Fitting a helical minibinder to a WXG100 protein

How do you hold on to a long, oily strip that is bordered by charges? That is the problem posed by our target, a WXG100 family type VII secretion target from Paenibacillus. Its helices present leucines, isoleucines and aromatic rings, with glutamates, lysines and arginines close by, so a binder must cover the nonpolar surface while living with its polar neighbours. All the structures and binding effects here are computed predictions, and none is an experimental finding.

The target sequence is: MSNNITIDLDQLLQAERELDLILSELKENEREARKLYEKLNAWKGQSATKLRIKVEVFFYQLDTRTQQLLKQKQEMLEAIQRIKDADGSY

The starting binder, 82 residues long, is: MEKIVKKMIKTVKEMEKIVDKKIKKLEEVLKALKKPPKDDDDDDKEVKKILKMIIKILKPMLKQLKRLRKLLKKIMKILKKS

Computed backbone of the complex, before any changes:
Amino acid sequence: MSNNITIDLDQLLQAERELDLILSELKENEREARKLYEKLNAWKGQSATKLRIKVEVFFYQLDTRTQQLLKQKQEMLEAIQRIKDADGSY
Amino acid sequence: MEKIVKKMIKTVKEMEKIVDKKIKKLEEVLKALKKPPKDDDDDDKEVKKILKMIIKILKPMLKQLKRLRKLLKKIMKILKKS
Repeated sequence: MSNNITIDLDQLLQAERELDLILSELKENEREARKLYEKLNAWKGQSATKLRIKVEVFFYQLDTRTQQLLKQKQEMLEAIQRIKDADGSY
Repeated sequence: MEKIVKKMIKTVKEMEKIVDKKIKKLEEVLKALKKPPKDDDDDDKEVKKILKMIIKILKPMLKQLKRLRKLLKKIMKILKKS
């Protein structure tokens, strides 16, 4: 069977599964780190510090960027399915 | 097929940009968290403990982001192999 012009769907699907695992683990770690940071906020009361503000901005940006990555991953999965449908040999 | 692969390449490039930004920001925050505060006193013991716990989570996250960047480069090679 010659596959000179066919994308290696098995390797692409394997890479996609690995991508999903890494993003899931990152999301879990981000949630855990945020919970710990929120404990700091509860203990410090109402005072704001330069470090606290930087960490708060970091966590806000972190969630936004992770949501964008998850959206891009889903678009990639949909594109892979369209390749499978167009190829017809699977 | 060409249009679908082109879209996937664009998507992976966008993911690479996002990952690079996350790596840069995470490195900056880790550096800031490891710098001792000027006003260290014994009353901040609990804060220091929690900050150490946060650093313990952020360090593996940096490794995972670097793994993710490497995986995205691998996916790009697969897409361009045709």

The binder lays two helices along the target. Each round makes one or more swaps in the best binder so far, which we call the parent, and is judged against it.

Round one puts methionine in place of Leu51, leucine in place of Ile54 and methionine in place of Leu71, all on the binder's second helix. Predicted affinity decreases. Position 51 moves from the target's Leu40 to the target's Leu51, and position 54 keeps target Leu36 but trades Tyr37 for Ala33. Met71 meets the same target residues as before, Ala15, Glu18 and Leu19. All three swaps stay nonpolar, so shape may matter here, though we cannot single one out.

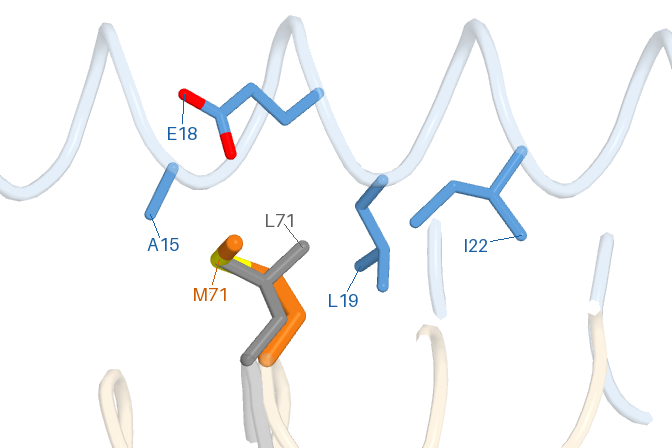
Methionine in place of Leu71 beside target Ala15, Glu18, Leu19 and Ile22, with the old side chain gray, the new one orange and the target's residues blue. In every panel, a dashed line is a polar contact in that particular model; the text goes by what most predictions agree on, which may be fewer bonds.

Round two combines valine in place of Ile4, arginine in place of Glu46 and threonine in place of Ile57, and is predicted to impair binding. The binder shifts on the target, and position 4 leaves target Ala79, Arg82 and Ile83 for Gln72 and Glu75. Thr57 keeps the old contacts with target Asn29, Glu32 and Ala33, while position 46 has no lasting partner before or after. Smaller side chains at 4 and 57 may anchor the helices less well.

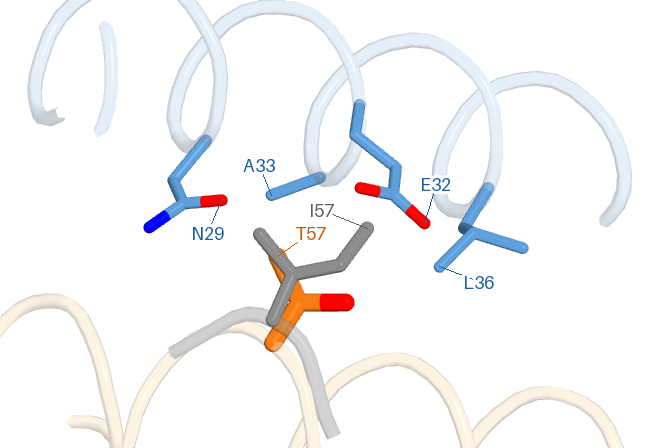
Threonine in place of Ile57, with target Asn29, Glu32, Ala33 and Leu36.

Next come methionine in place of Ile18, phenylalanine in place of Leu33 and valine in place of Ile78. The result is a predicted loss. Met18 keeps target Gln68 and Leu69 but lets go of Arg65. Phe33 reaches beyond the target's Leu51 to Lys54 and Val55, and Val78 still rests on target Gln11 and Leu12. The ring's wider reach is not enough to carry this combination.

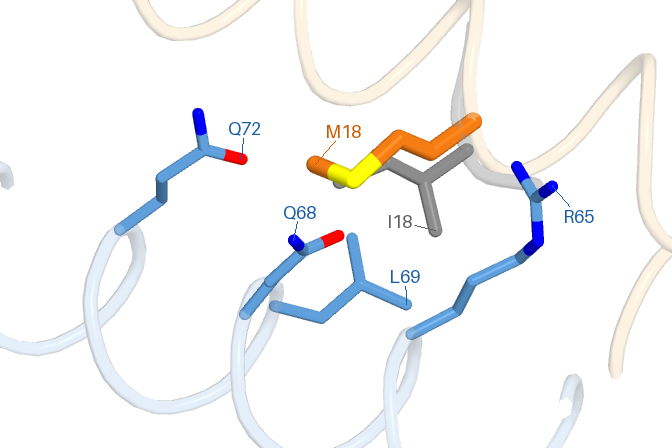
Methionine in place of Ile18, with target Arg65, Gln68, Leu69 and Gln72.

With asparagine in place of Ile75, round four lowers predicted affinity. The isoleucine lies against target Ala15 and Met76, whereas the asparagine gives up both and touches target Leu12. An amide that leaves water needs hydrogen-bond partners, and these nonpolar side chains offer none, which is a likely reason for the loss.

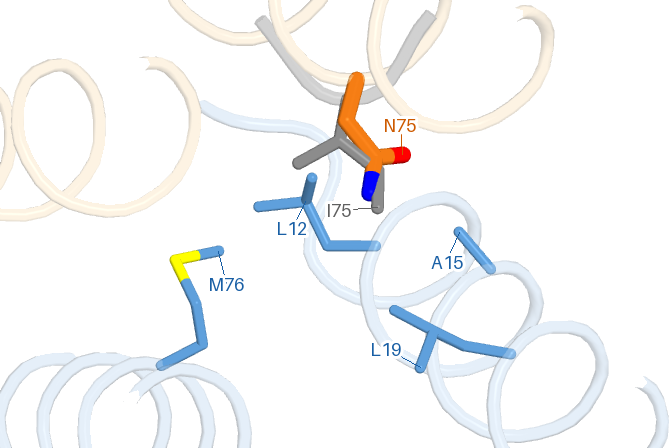
Asparagine in place of Ile75, with target Leu12, Ala15, Leu19 and Met76.

Round five puts proline in place of Leu58, and predicted affinity decreases sharply. The leucine sits against the ring of target Phe58. The proline makes no lasting contact, and the binder moves, with its distant Ile4 leaving target Ala79, Arg82 and Ile83. Proline lacks the backbone hydrogen that a helix needs, so the damage probably extends to the shape of the second helix.

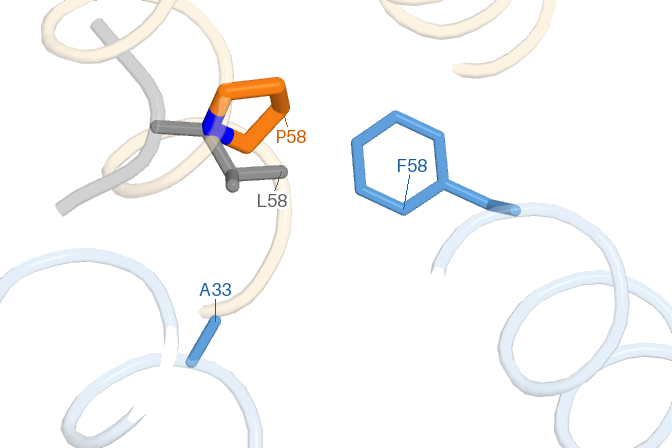
Proline in place of Leu58, with target Ala33 and Phe58.

Round six brings isoleucine in place of Thr11, leucine in place of Val47 and glutamine in place of Leu79. Together they are predicted to impair binding. The binder again sits differently: position 11 travels from target Gln72 to Arg65, Gln68 and Leu69, and position 47 from target Leu40 to Trp43. Gln79 only grazes target Leu12, which the leucine covered. Losing that nonpolar contact is one plausible cause, but the swaps are not separated.

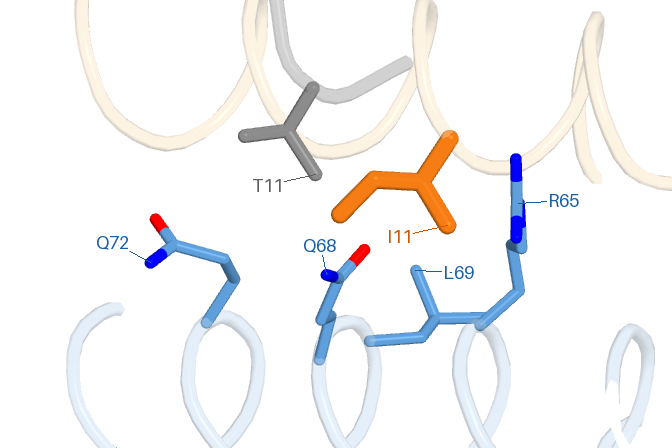
Isoleucine in place of Thr11, with the old binder laid onto the new pose, beside target Arg65, Gln68, Leu69 and Gln72.

In round seven, aspartate in place of Lys21 leaves predicted affinity about the same. The lysine lies against target Arg65, and the aspartate forms a salt bridge with it. That sounds attractive, but an exposed ion pair competes with water and may earn little overall. The parent keeps its lysine.

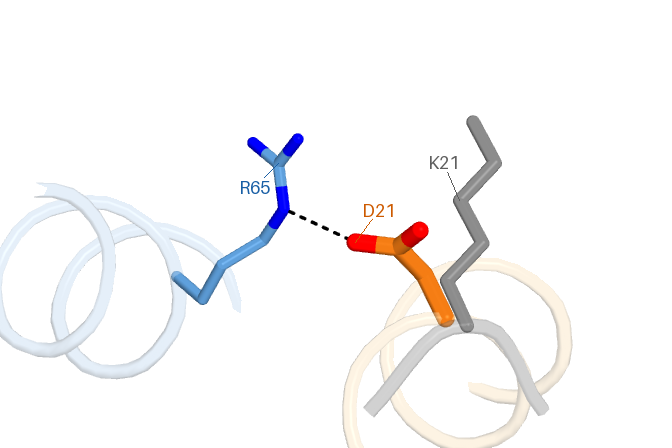
Aspartate in place of Lys21, with target Arg65.

Glutamate in place of Gln64, in round eight, gives a predicted loss. The glutamine hydrogen-bonds to target Glu25 and lies against both it and target Leu26. The glutamate keeps that packing and hydrogen-bonds to target Asn29 instead, but it sets a negative charge beside Glu25. The two side chains are nearly the same shape, so repulsion is a reasonable explanation.

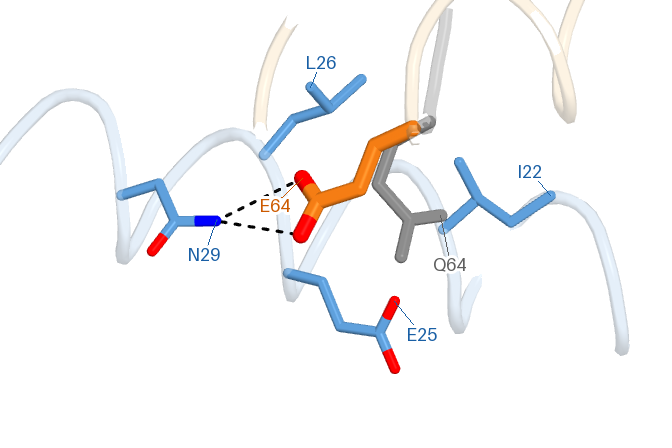
Glutamate in place of Gln64, with target Ile22, Glu25, Leu26 and Asn29.

Round nine tries alanine in place of Val29, and predicted affinity decreases. Both residues touch target Phe58, so the partner is unchanged. A lone methyl group presumably covers less of the ring than branched valine does.

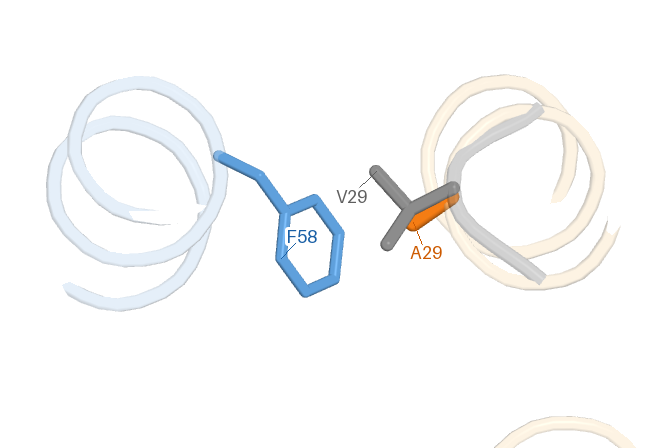
Alanine in place of Val29, with target Phe58.

In round ten, proline in place of Arg67 is predicted to impair binding. The arginine rests on target Ile22, a contact the proline fails to hold. The binder shifts, and its Ile4 again leaves target Ala79, Arg82 and Ile83. As at position 58, a disturbed helix seems likely.

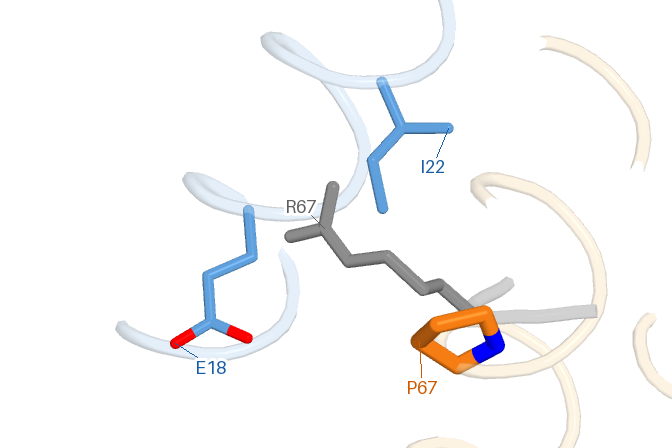
Proline in place of Arg67, with target Glu18 and Ile22.

Phenylalanine in place of Val47 makes no clear difference to predicted affinity in round eleven. The ring keeps target Leu40 and adds Trp43 and Ala48, while the binder's Ile50 loses target Leu36. There appears to be room for bulk here, but no reward for it. The starting design is still the parent.

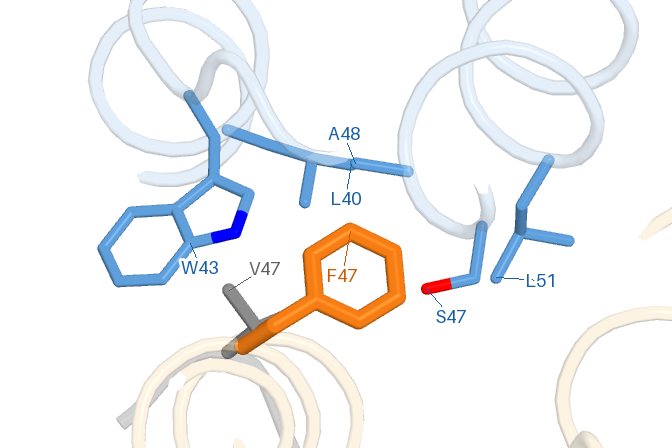
Phenylalanine in place of Val47, with target Leu40, Trp43, Ser47, Ala48 and Leu51.

Round twelve puts asparagine in place of Met1, at the binder's tip, and predicted affinity increases. The methionine lies on target Ile83, while the asparagine merely brushes target Asn3, Ile83 and Ala86. Farther along, binder Val29 picks up target Val55 and binder Ala32 picks up target Lys54, although binder Met8 loses target Leu12 and Ile80. These contacts do not readily explain the gain. Asparagine often caps the start of a helix, and it may do so here. This design becomes the parent.

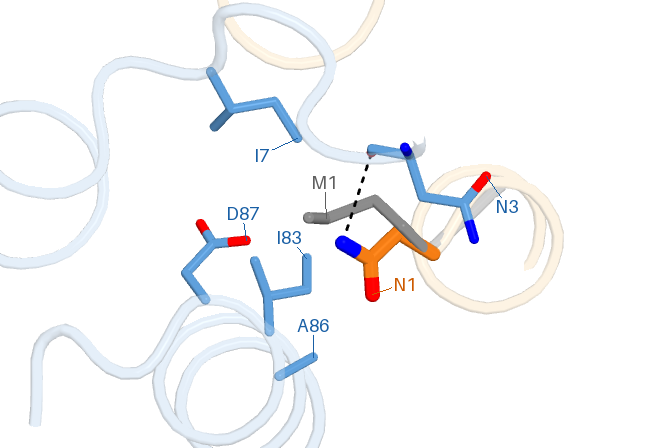
Asparagine in place of Met1, with target Asn3, Ile7, Ile83, Ala86 and Asp87.

Round thirteen, with leucine in place of Gln64, shows a predicted loss. In the new parent, the glutamine touches target Glu25 and hydrogen-bonds to target Asn29. Leucine spreads over target Ile22, Glu25 and Leu26 but cannot make that bond. In this parent, the added nonpolar contact seems not to repay the lost polar one.

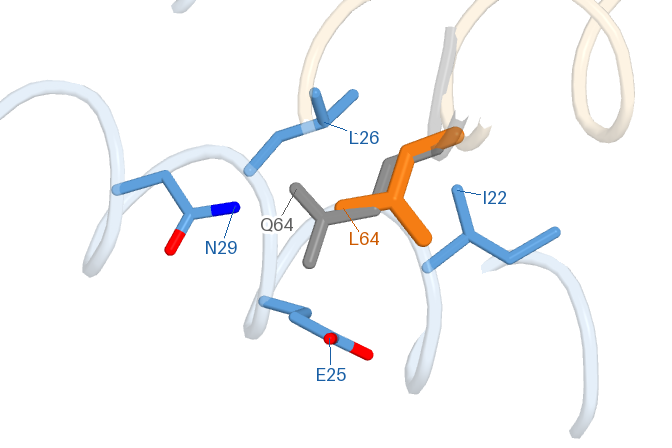
Leucine in place of Gln64, with target Ile22, Glu25, Leu26 and Asn29.

Round fourteen joins asparagine in place of Lys22, aspartate in place of Lys25 and, again, leucine in place of Gln64. This set is predicted to improve binding. Lys22 lies against target Arg65, forms a salt bridge with target Glu30 and hydrogen-bonds to target Thr66. Asn22 gives up those last two links and hydrogen-bonds to Arg65. Asp25 keeps the lysine's contact with target Phe58 and adds a salt bridge to Arg65, while Leu64 touches target Ile22 and Glu25. At the tip, binder Asn1 now hydrogen-bonds to target Asp87.

Because Leu64 alone gives a predicted loss, the gain probably depends on the swaps at 22 and 25, though we cannot divide the credit between them. They remove two positive charges near a positive arginine and offer it oxygen partners instead. All three swaps pass into the new parent.

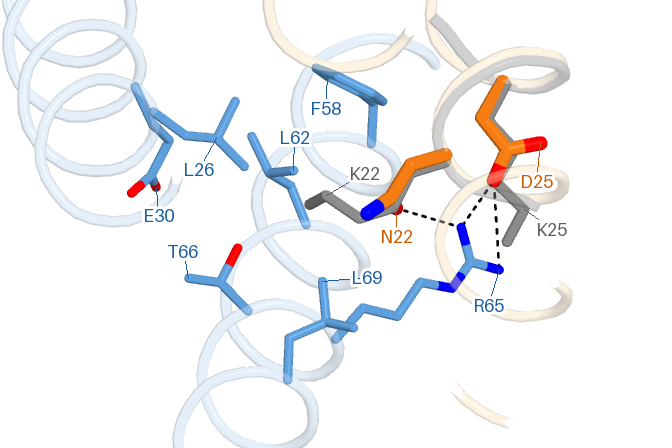
Asparagine in place of Lys22 and aspartate in place of Lys25, with target Leu26, Glu30, Phe58, Leu62, Arg65, Thr66 and Leu69.

Round fifteen has glutamate in place of Lys7, isoleucine in place of Thr11 and glutamate in place of Met61. Predicted affinity is essentially unchanged. Glu7 turns a like-charge encounter with target Arg82 into a salt bridge, and Ile11 adds target Glu75 to its contacts with Gln72 and Met76. Glu61 loses target Leu62 and hydrogen-bonds to target Asn29, but brings its charge close to target Glu30. These effects may cancel, or each may be small.

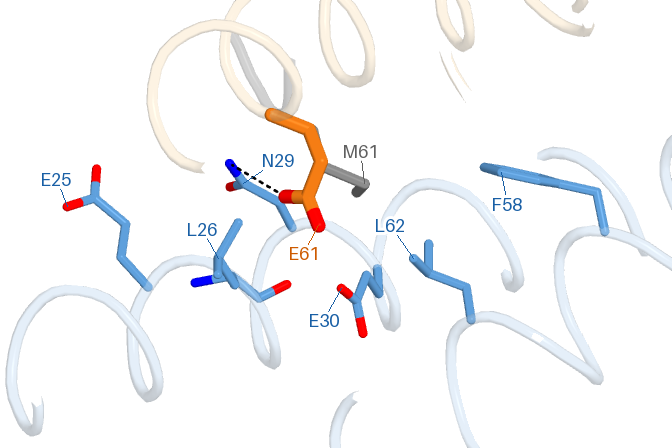
Glutamate in place of Met61, with target Glu25, Leu26, Asn29, Glu30, Phe58 and Leu62.

Tyrosine in place of Glu46 brings neither a predicted gain nor a loss in round sixteen. The glutamate has no regular partner, and the tyrosine only skims target Lys39. This position seems too peripheral to matter much.

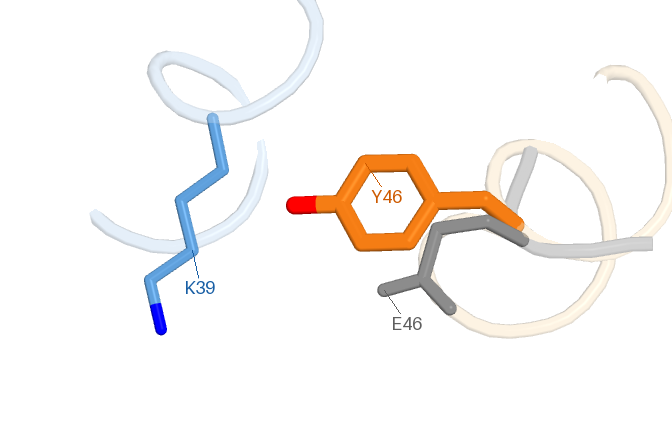
Tyrosine in place of Glu46, with target Lys39.

Round seventeen takes glutamate in place of Met61 on its own, and predicted affinity holds level. Like the methionine, it touches target Leu26 and Glu30. The new hydrogen bond to target Asn29 may offset the lost contact with target Leu62 and the like charge of Glu30. This also suggests that the other two swaps of round fifteen add little as a pair.

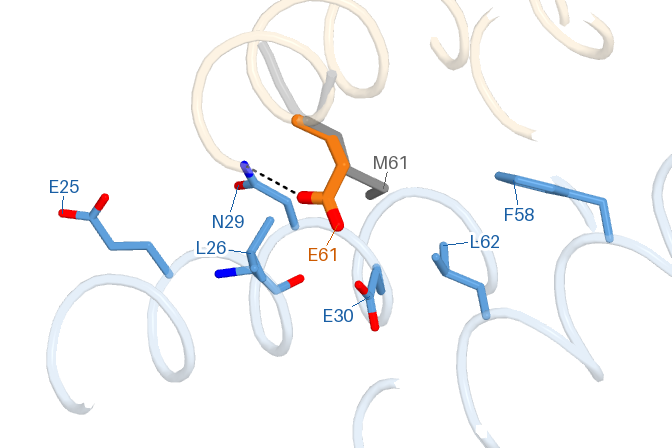
Glutamate in place of Met61 as a single swap, with target Glu25, Leu26, Asn29, Glu30, Phe58 and Leu62.

In round eighteen, threonine in place of Ile4 leaves predicted binding much as it is. Threonine is also branched near the backbone, which may be why it keeps target Ala79 and Ile83. Binder Asn1 loses target Ile83 and its hydrogen bond to Asp87 without evident cost, so that bond is probably not essential.

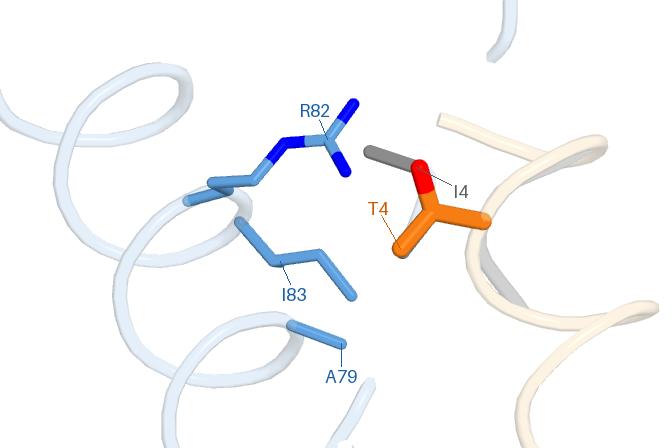
Threonine in place of Ile4, with target Ala79, Arg82 and Ile83.

Round nineteen combines threonine in place of Ile4, serine in place of Glu14 and alanine in place of Ser82, with no appreciable change in predicted affinity. Thr4 again holds target Ala79 and Ile83, and Ser14 preserves the glutamate's hydrogen bond to target Gln72. Ala82, at the binder's tail, loses the serine's contact with target Ile7. The parent stays as it is.

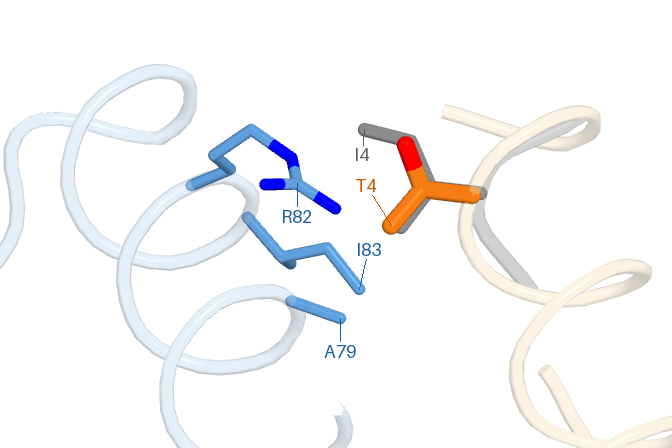
Threonine in place of Ile4 in the three-swap design, with target Ala79, Arg82 and Ile83.

The best design overall is therefore the one from round fourteen, carrying Asn1, Asn22, Asp25 and Leu64. It shows a large predicted gain over the start, and its interface is modelled with confidence.

Its sequence is: NEKIVKKMIKTVKEMEKIVDKNIKDLEEVLKALKKPPKDDDDDDKEVKKILKMIIKILKPMLKLLKRLRKLLKKIMKILKKS

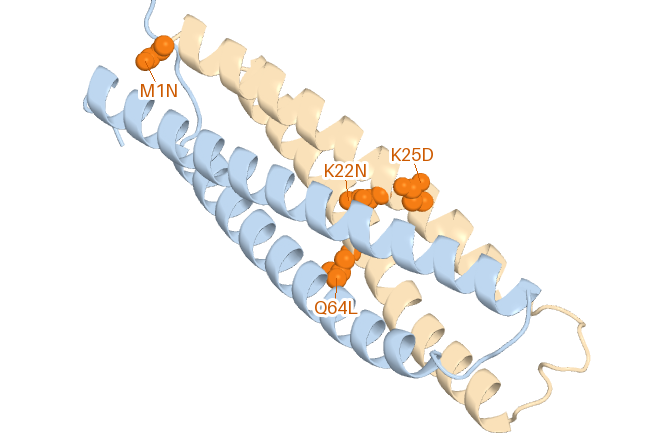
The whole final complex, with the target pale blue, the binder pale orange and the side chains that differ from the start as orange spheres.

So what does this target want? The predictions favor two unbroken helices with a nonpolar face. On the first, binder Met15, Ile18 and Val19 gather on target Leu69, and binder Leu26 and Val29 cover target Phe58. On the second, binder Ile50 and Ile54 meet target Leu36, while Leu68, Leu71, Ile75, Ile78 and Leu79 follow the strip from target Ile22 to Leu12. Single swaps support keeping a side chain of valine's bulk at 29 and a nonpolar one at 75.

Around that core, the predictions favor asparagine at binder position 1, and Asn22 with Asp25 facing target Arg65, a pair seen only alongside Leu64. Binder positions 4, 21, 46, 47 and 61 each tolerate the single swap tried there. The predictions argue against proline within the second helix, against glutamate at 64 beside target Glu25, and against assuming that an extra contact or salt bridge will by itself strengthen binding.